A lone valine in a run of arginines marks this site, a greasy spot on an otherwise positively charged stretch. The target is an HNH endonuclease signature motif containing protein from Pseudomonas, possibly just one domain of it, and the design is a 67-residue minibinder. All structures and outcomes here are computed, and no experiment supports them.

Target: PWRRAMSGWIKCSCLNCSVEFEKMKADLTRSPNSFCSKSCSAQHRAKVNVDRFYERCEKTSSCWNWKGNLNSCGYGYLKIKGRVRRAHQASYEISRGPIPPGMVVMHSCDNPACVNPDHLSLGTHLDNMRDMRAKGRGASKLSAESARLIRASTSKTSDLAEMFGVSVRAIRNVRSGASWNPLPSPPTK

Starting binder: MNYPFDPARSGQSAEEQFRQFPGPDLSQLRHMLDDARFILRETDDPEERAFYEELIAALEARIAALQ

This is the structural model for those sequences.
């Protein structure tokens, strides 16, 4: 160690790719994180941003429920550089890349607040409409008001499913907190 | 329901994008309107604000036509 202290260079591992490289001791004083290139620094920053995004959800055994703002239909939103982004669309872009023009991100779990990439897929506008019709039910047919009524009710899950025109699974998801958790505020004018 | 509206899409106004959406029923239109109003309240971006103002007007017109 004392022989190495006499040189101006030390061995570092890139925080992003783990490649070993040499760095001047003065550079460590000014920049304690070590990256072998600007590309690796940018990649690391992107990974940190992804981690921060997913910290804003509550991961269950299945769905990853958005903890930020929800609209009355239960879709999550966040603000990036002043623009509103849909949370599930952001999750898709992080995990799968850009969303092609004319495509929408659909939930296989019927939980609009879910951002789990494994529950997200692409479809056309027609696919989205067809899926809703084929099921005749789904969390997208519910509202914040419906969710409140469902949680306040002591009625059977099957009776609520019939009453609200949704599947038994959709009612169970509302009651368990897998969907509509937390409940968004009622819409104002 | 997942809304495919994109304020950044070059050359397409909100009305043009809405016109491409398959004929939604009244319930879907009301949900689209609530979503658009939510985004309009939250956005700090002037371009995004202008887009959603246009979309809201188009949605309101379609809802009025169906009543």
């Amino acid at each position: 160690p004392w022989r190495r202290a006499m040189s101006g260079w030390i061995k570092c591992s890139c925080l992003n790719c783990s490649v070993e490289f040499e760095k001047m001791k003065a550079d460590l004083t000014r920049s304690p994180n070590s990256f072998c290139s600007k590309s690796c620094s940018a990649q690391h920053r992107a990974k940190v941003n992804v981690d921060r995004f997913y910290e804003r959800c509550e991961k269950t055994s299945s769905c990853w429920n958005w903890k930020g703002n929800l609209n009355s239909c239960g879709y999550g939103y966040l603000k990036i550089k002043g623009r509103v982004r849909r949370a599930h669309q952001a999750s898709y872009e992080i995990s799968r890349g850009p969303i092609p023009p004319g495509m929408v991100v659909m939930h296989s779990c019927d939980n609009p607040a879910c951002v789990n990439p494994d529950h997200l897929s692409l479809g056309t506008h027609l696919d989205n409409m067809r899926d809703m019709r084929a099921k005749g039910r789904g969390a997208s047919k519910l509202s914040a008001e419906s969710a409140r009524l469902i949680r306040a009710s002591t009625s059977k899950t099957s009776d609520l499913a019939e009453m609200f025109g949704v599947s038994v699974r959709a009612i169970r998801n509302v009651r368990s907190g897998a969907s509509w958790n937390p409940l968004p505020s009622p819409p104002t004018k | 329901m997942n809304y495919p509206f994109d304020p950044a899409r070059s050359g397409q106004s909100a009305e043009e994008q809405f016109r491409q959406f398959p004929g939604p029923d009244l319930s879907q239109l009301r949900h689209m309107l609530d979503d658009a109003r939510f985004i309009l309240r939250e956005t700090d971006d002037p371009e995004e604000r202008a887009f959603y103002e246009e979309l809201i007007a188009a949605l309101e017109a379609r809802i009025a036509a169906l009543q």

Every target residue discussed is numbered above 67, so lower numbers belong to the binder. The valine is V84, on a strand with R83 and R86. The starting binder meets this strand with helices 2 and 3 and the loop between them, while its N-terminal loop reaches V104, V105 and M106. Each mutant is made from, and compared with, the baseline: the best design so far.

N2D/Q28M leaves predicted binding about the same. N2, in the N-terminal loop, hydrogen bonds to target H88 and the V105 backbone. Aspartate gives these up, but its backbone bonds to Y75 and N128. In helix 2, M28 keeps glutamine's contact with M129 and adds M132. Gains and losses may cancel, and the baseline stands.

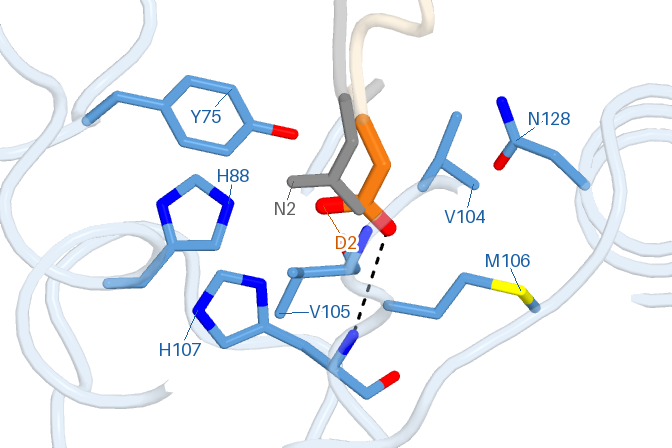
N2D near target Y75, H88, V105 and N128, with the old side chain gray, the new one orange and target residues blue. These views use one predicted model apiece and draw its polar contacts as dashes; the text follows the consensus of the predictions, so the two can differ.

P7V/T43L is predicted to destabilize the complex severely. Loop residue P7 only grazes target R83, whereas T43, in the loop after helix 2, hydrogen bonds to the G82 backbone. The mutant cannot be placed reliably. Leucine lacks threonine's hydroxyl and valine lacks proline's rigidity, so either could be responsible.

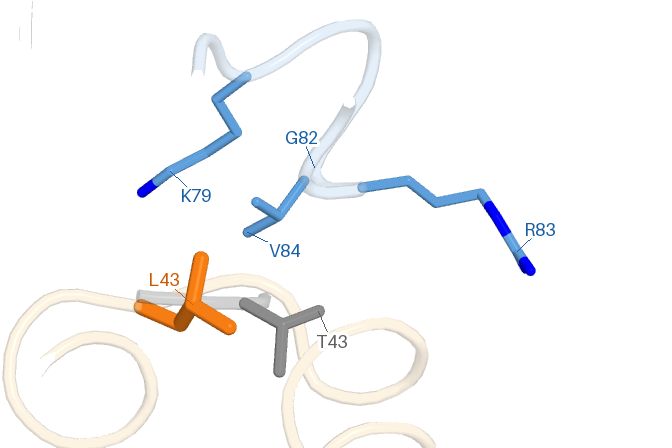
T43L overlaid on the earlier pose, near target K79, G82, R83 and V84.

I39Y/R41S comes out far behind in the prediction. Both positions are in helix 2, where I39 rests against target V84 and R41 has no lasting partner. No dependable binding mode emerges. A tyrosine ring may be too bulky for the isoleucine's place, though serine could also weaken the helix.

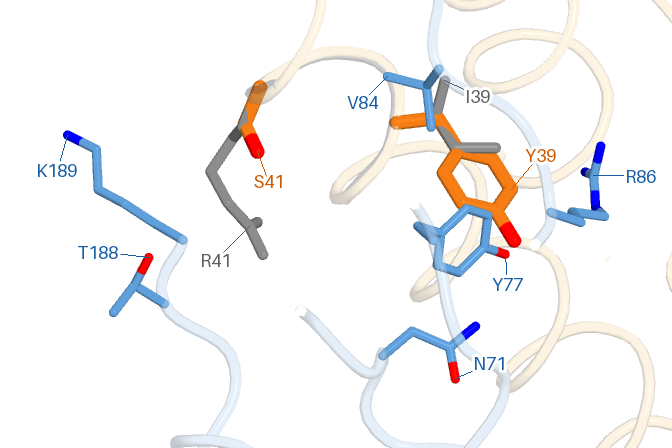
I39Y/R41S overlaid on the earlier pose, with target N71, Y77, V84 and R86.

R19K/P22G is predicted to bind more weakly. R19, in helix 1, makes no consistent contact, but loop residue P22 lies against target H125 and M129. The mutant's placement is uncertain. Glycine removes a nonpolar ring and loosens the backbone, making it the likelier cause.

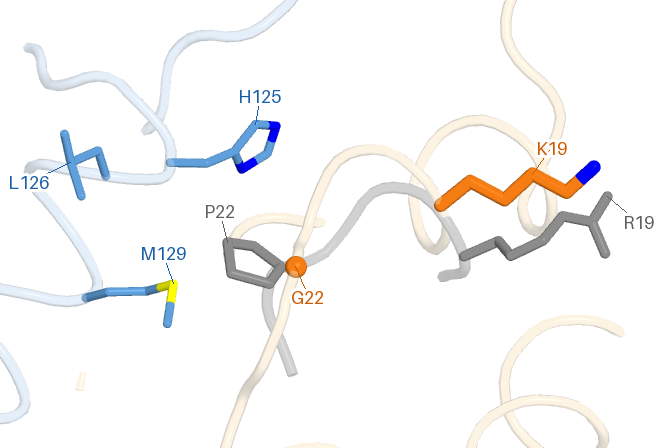
R19K/P22G, with target H125, L126 and M129.

D35Q/E48D is expected to reduce affinity sharply. D35, in helix 2, forms a salt bridge with target R86 and a hydrogen bond with N71. E48, in helix 3, lies along R83 and V84, bonds to the V84 backbone and pairs with R85. No trustworthy arrangement remains, plausibly because one mutation removes a charge and the other shortens a side chain's reach.

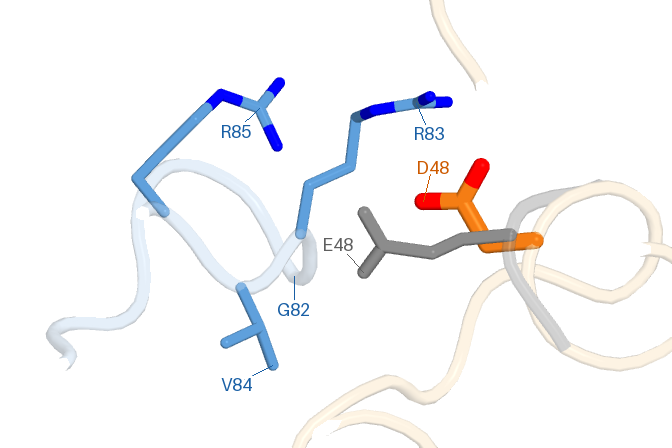
E48D overlaid on the earlier pose, beside target R83, V84 and R85.

E42L/T43S is predicted to stabilize the complex. At the end of helix 2, leucine keeps glutamate's backbone hydrogen bond to target K79 and adds contact with V84, a natural nonpolar partner. Serine, like threonine, bonds to the G82 backbone. The binder repositions: F38 gains L70, F21 and P22 leave H125, and Y3 loses its bond to Q89. The leucine contact is a plausible source of the gain, although neither mutation is tested alone. Both carry forward into a new baseline.

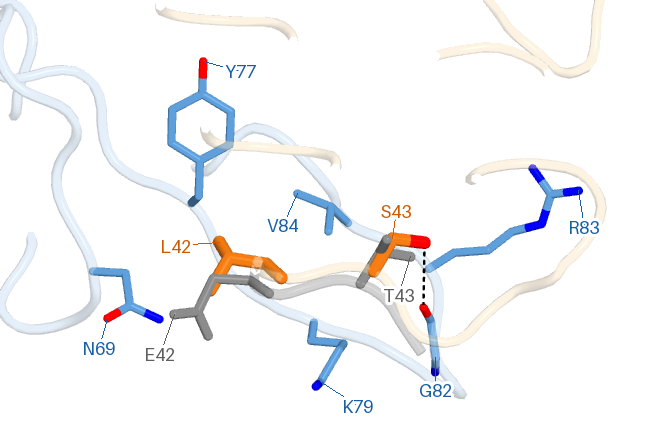
E42L/T43S, with target Y77, K79, G82 and V84.

With F21V/E48K, predicted binding is much weaker. In the baseline, loop residue F21 touches target M129, and E48 still contacts R83 and the V84 backbone. The mutant has no well-defined position. Lysine brings positive charge to an arginine-rich strand, which probably repels it, while valine offers less surface than phenylalanine.

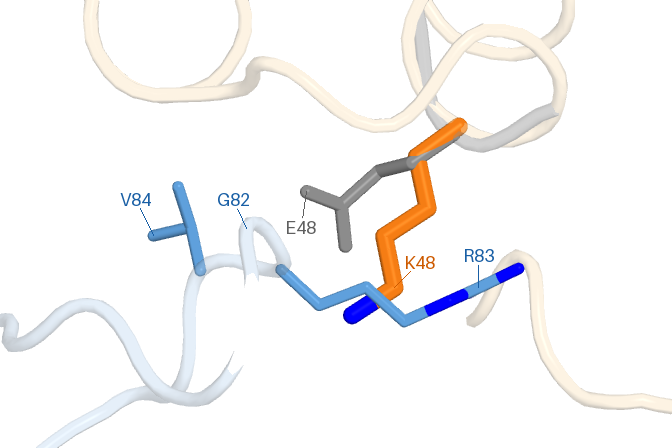
E48K overlaid on the earlier pose, beside target G82, R83 and V84.

N2S/R30E comes out level in the prediction. Serine retains a hydrogen bond to target H88 and adds Q89, but drops asparagine's contacts with V104, V105 and N128. Position 30, in helix 2, has no regular partner with either charge. Elsewhere, D25 pairs with R133 and Q28 bonds to the M129 backbone. Position 2 seems to accept several small polar residues, and the baseline is unchanged.

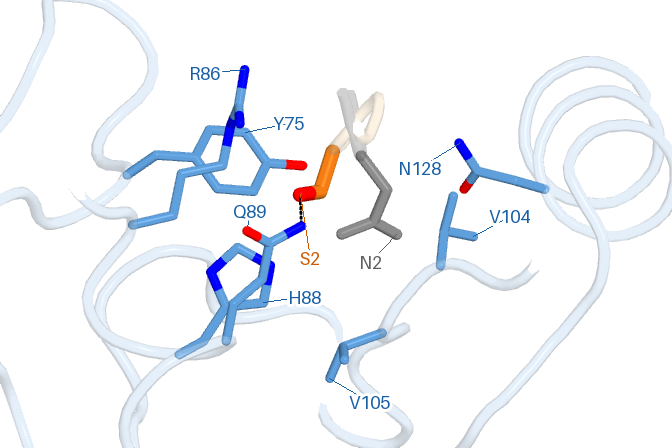
N2S near target H88, Q89, V104, V105 and N128.

F38M/E48F is expected to reduce affinity. The F38 ring, in helix 2, spans target N69, L70, N71 and Y77, of which methionine keeps only Y77. F48 touches R83 but loses the bond to the V84 backbone. As the binder moves, L42 gains Y77 and S43 bonds to V84, while N2 loses H88 and D35 and I39 lose Y77. Both mutated positions give something up, so either may contribute.

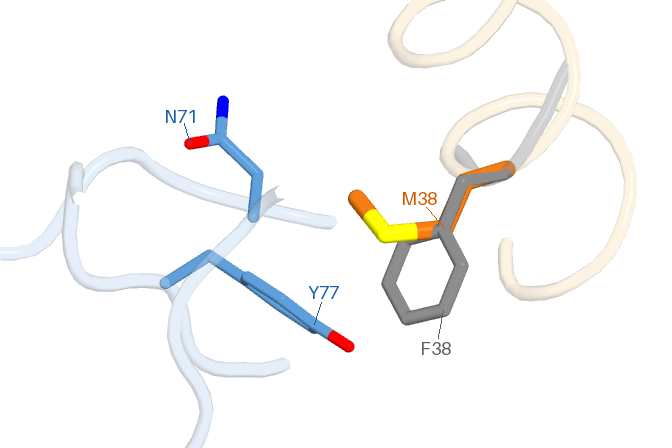
F38M beside target N71 and Y77, with the old binder overlaid on the new pose.

L42R/E48W falls far behind in the prediction. Arginine keeps the backbone bond to target K79 but loses leucine's contact with V84, and puts positive charge on a basic surface. Tryptophan lies against R83 and R85 and still bonds to the V84 backbone, so that bond alone is evidently not enough. The binder is displaced, pulling F38 from L70 and N71, and S43 from G82.

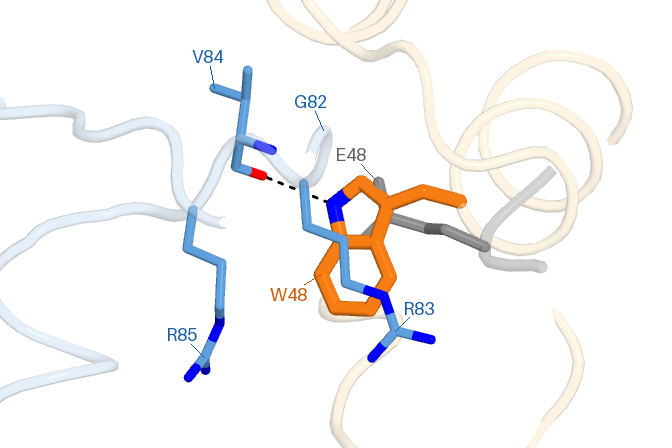
E48W beside target R83, V84 and R85.

Y3Q/E48Y is predicted to destabilize the complex greatly. Y3, in the N-terminal loop, leans on target R86, and aromatic rings suit arginine's flat guanidinium group. The mutant cannot be docked with confidence. Losing that ring could matter, as could crowding the R83–V84 strand with a ring at position 48.

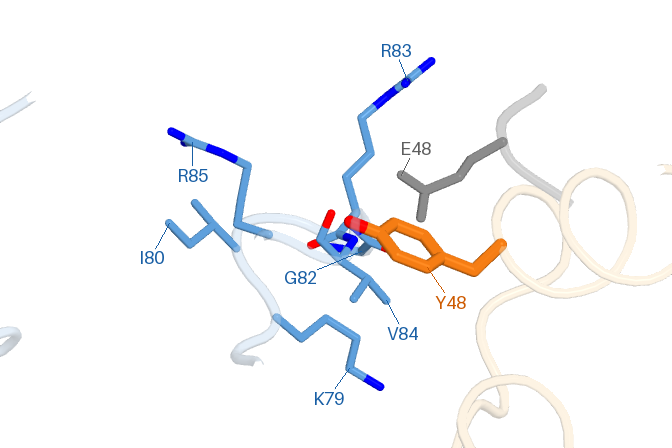
E48Y overlaid on the earlier pose, near target G82, R83, V84 and R85.

Y3Q/L42N is likewise predicted to bind far more weakly. Y3's ring is again removed from target R86, and a short polar residue replaces the leucine against V84. No reliable complex results. Y3Q is common to both of these setbacks, which casts suspicion on it without isolating it.

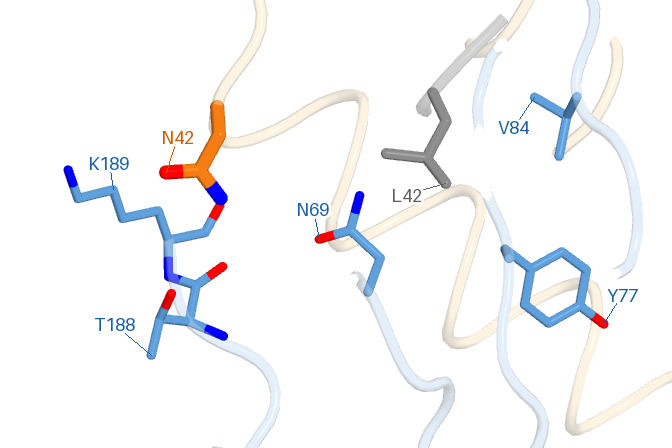
L42N overlaid on the earlier pose, near target N69, Y77 and V84.

For F38S/E48M, the expected affinity drops steeply. Serine is too small to cover F38's patch from target N69 to Y77, and methionine lacks glutamate's polar tip beside the V84 backbone. These are inferences from the baseline, since the mutant's position is unresolved.

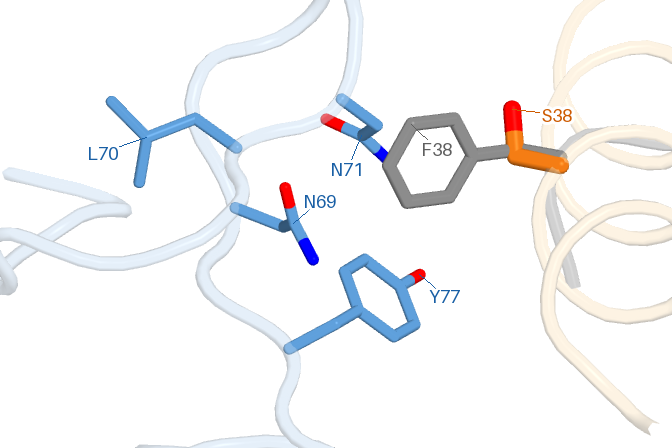
F38S overlaid on the earlier pose, with target N69, L70, N71 and Y77.

H31M/E48Q is expected to enhance affinity greatly. In helix 2, H31 touches target C73, whereas M31 meets M132, a good match of flexible nonpolar side chains. Q48 keeps the R83 contact and the bond to the V84 backbone, and also nestles against V84. Glutamine preserves glutamate's length and polarity, so negative charge appears dispensable here.

The binder also resettles. The backbones of M1 and N2 bond to Q89, and N2 pairs backbone to backbone with V105, replacing their earlier bonds to Y75, H88 and V105. The credit cannot be divided between the mutations, and both enter the baseline.

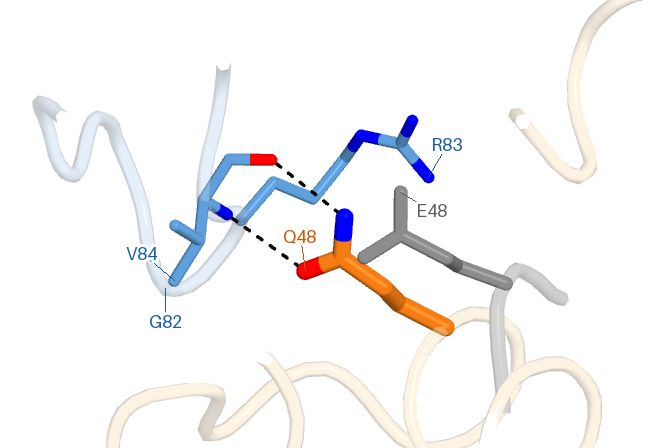
E48Q beside target G82, R83 and V84.

Q20R/A65E comes out behind in the prediction. Q20, in helix 1, hydrogen bonds to the target G102 backbone, whereas arginine finds no lasting partner. Position 65, in helix 3, has none before or after. The N-terminal backbone bonds to Q89 and V105 also disappear, suggesting that Q20 helps hold this side of the interface.

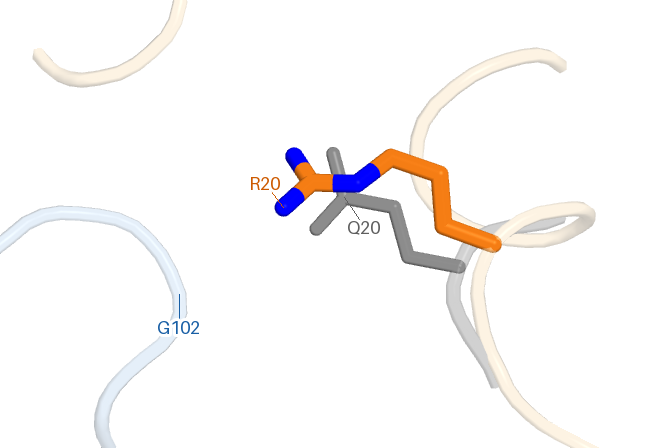
Q20R near target G102, with the old binder overlaid on the new pose.

D34E/E47D is predicted to leave stability essentially unchanged. In helix 2, D34 only brushes target N71 and S72, and the longer glutamate reaches S72 for a hydrogen bond. In helix 3, shortening E47 removes a faint contact with R83. These peripheral contacts seem to count for little, and the baseline stays.

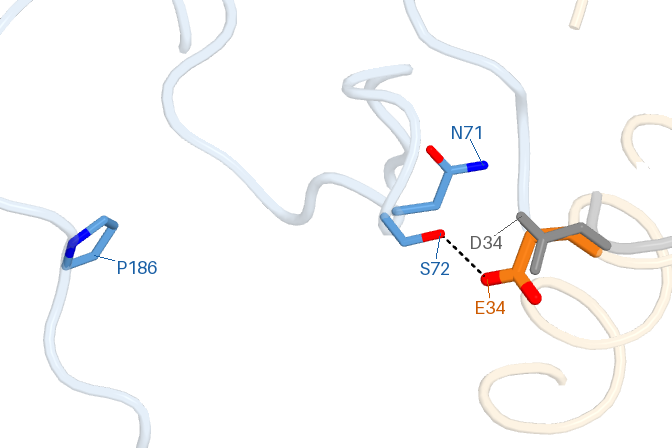
D34E near target N71 and S72.

P7Y/M32F is predicted to destabilize the complex. Tyrosine turns proline's glancing contact with target R83 into real packing, and F32, in helix 2, reaches M132 where methionine had no regular partner. But the binder shifts: M1 and N2 lose Q89, N2 leaves V104, and the N-terminus takes up Y75 and N128 instead. Local gains apparently do not repay that rearrangement.

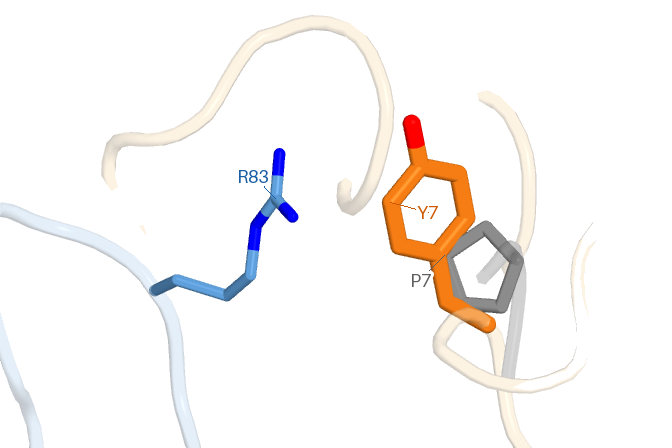
P7Y beside target R83, with the old binder overlaid on the new pose.

F21Y/S27R is predicted to bind more weakly. F21 now sits against target G102, V104 and H125, with its backbone bonded to H125. Tyrosine instead lies against H125, L126 and M129, perhaps because its hydroxyl fits poorly in the original spot. In helix 2, position 27 swaps a slight touch of M132 for one of G136. Again the N-terminus loses Q89 and V104, moving toward Y75 and D110.

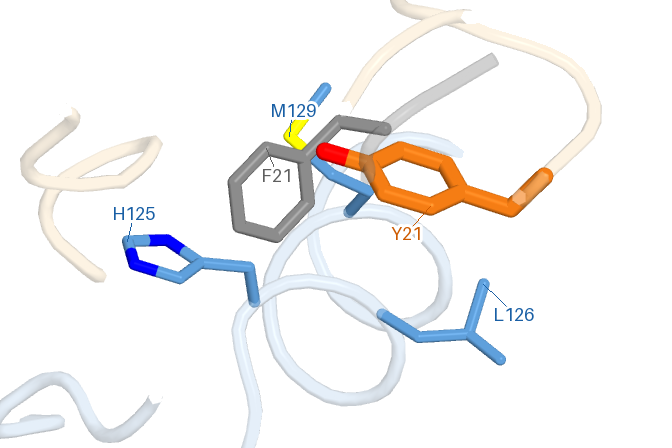
F21Y with target H125, L126 and M129, the old binder overlaid on the new pose.

The best design overall carries H31M/E42L/T43S/E48Q. It comes out far ahead of the start in the prediction, with a confidently modelled interface.

Final binder: MNYPFDPARSGQSAEEQFRQFPGPDLSQLRMMLDDARFILRLSDDPEQRAFYEELIAALEARIAALQ

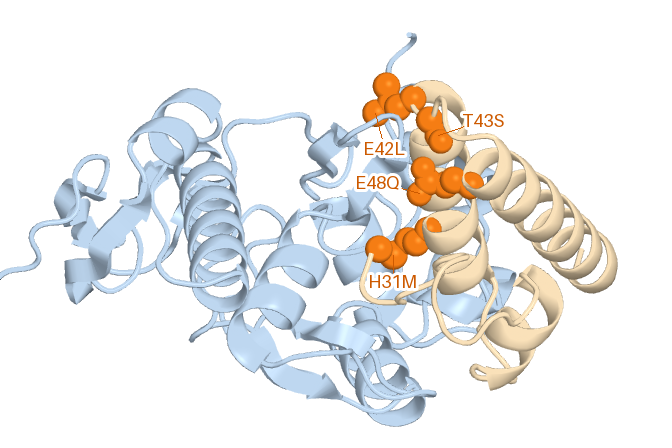
The final complex, target pale blue and binder pale orange, with side chains that differ from the start as orange spheres.

The predictions favor a binder that holds the target's basic strand, with the caution that every mutation was tested in a pair. That means acidic D35 against R86, D44 against K79 and D45 against R83, a small hydroxyl residue at 43 by G82, and a mid-length polar residue such as glutamine at 48 by the V84 backbone. Around Y77 and V84, they favor an aromatic F38 and aliphatic residues at 39 and 42.

Across the site, they favor methionine at 31 against M132, aromatic Y3 and F21 against V104 and H125, Q20 at G102, and an N-terminal backbone bonded to Q89 and V105. Positions 2, 30, 34 and 47 appear more forgiving. The predictions argue against positive charge at 42 or 48, rings at 48, smaller residues at 3, 21 or 38, and added bulk that draws the N-terminus away from Q89.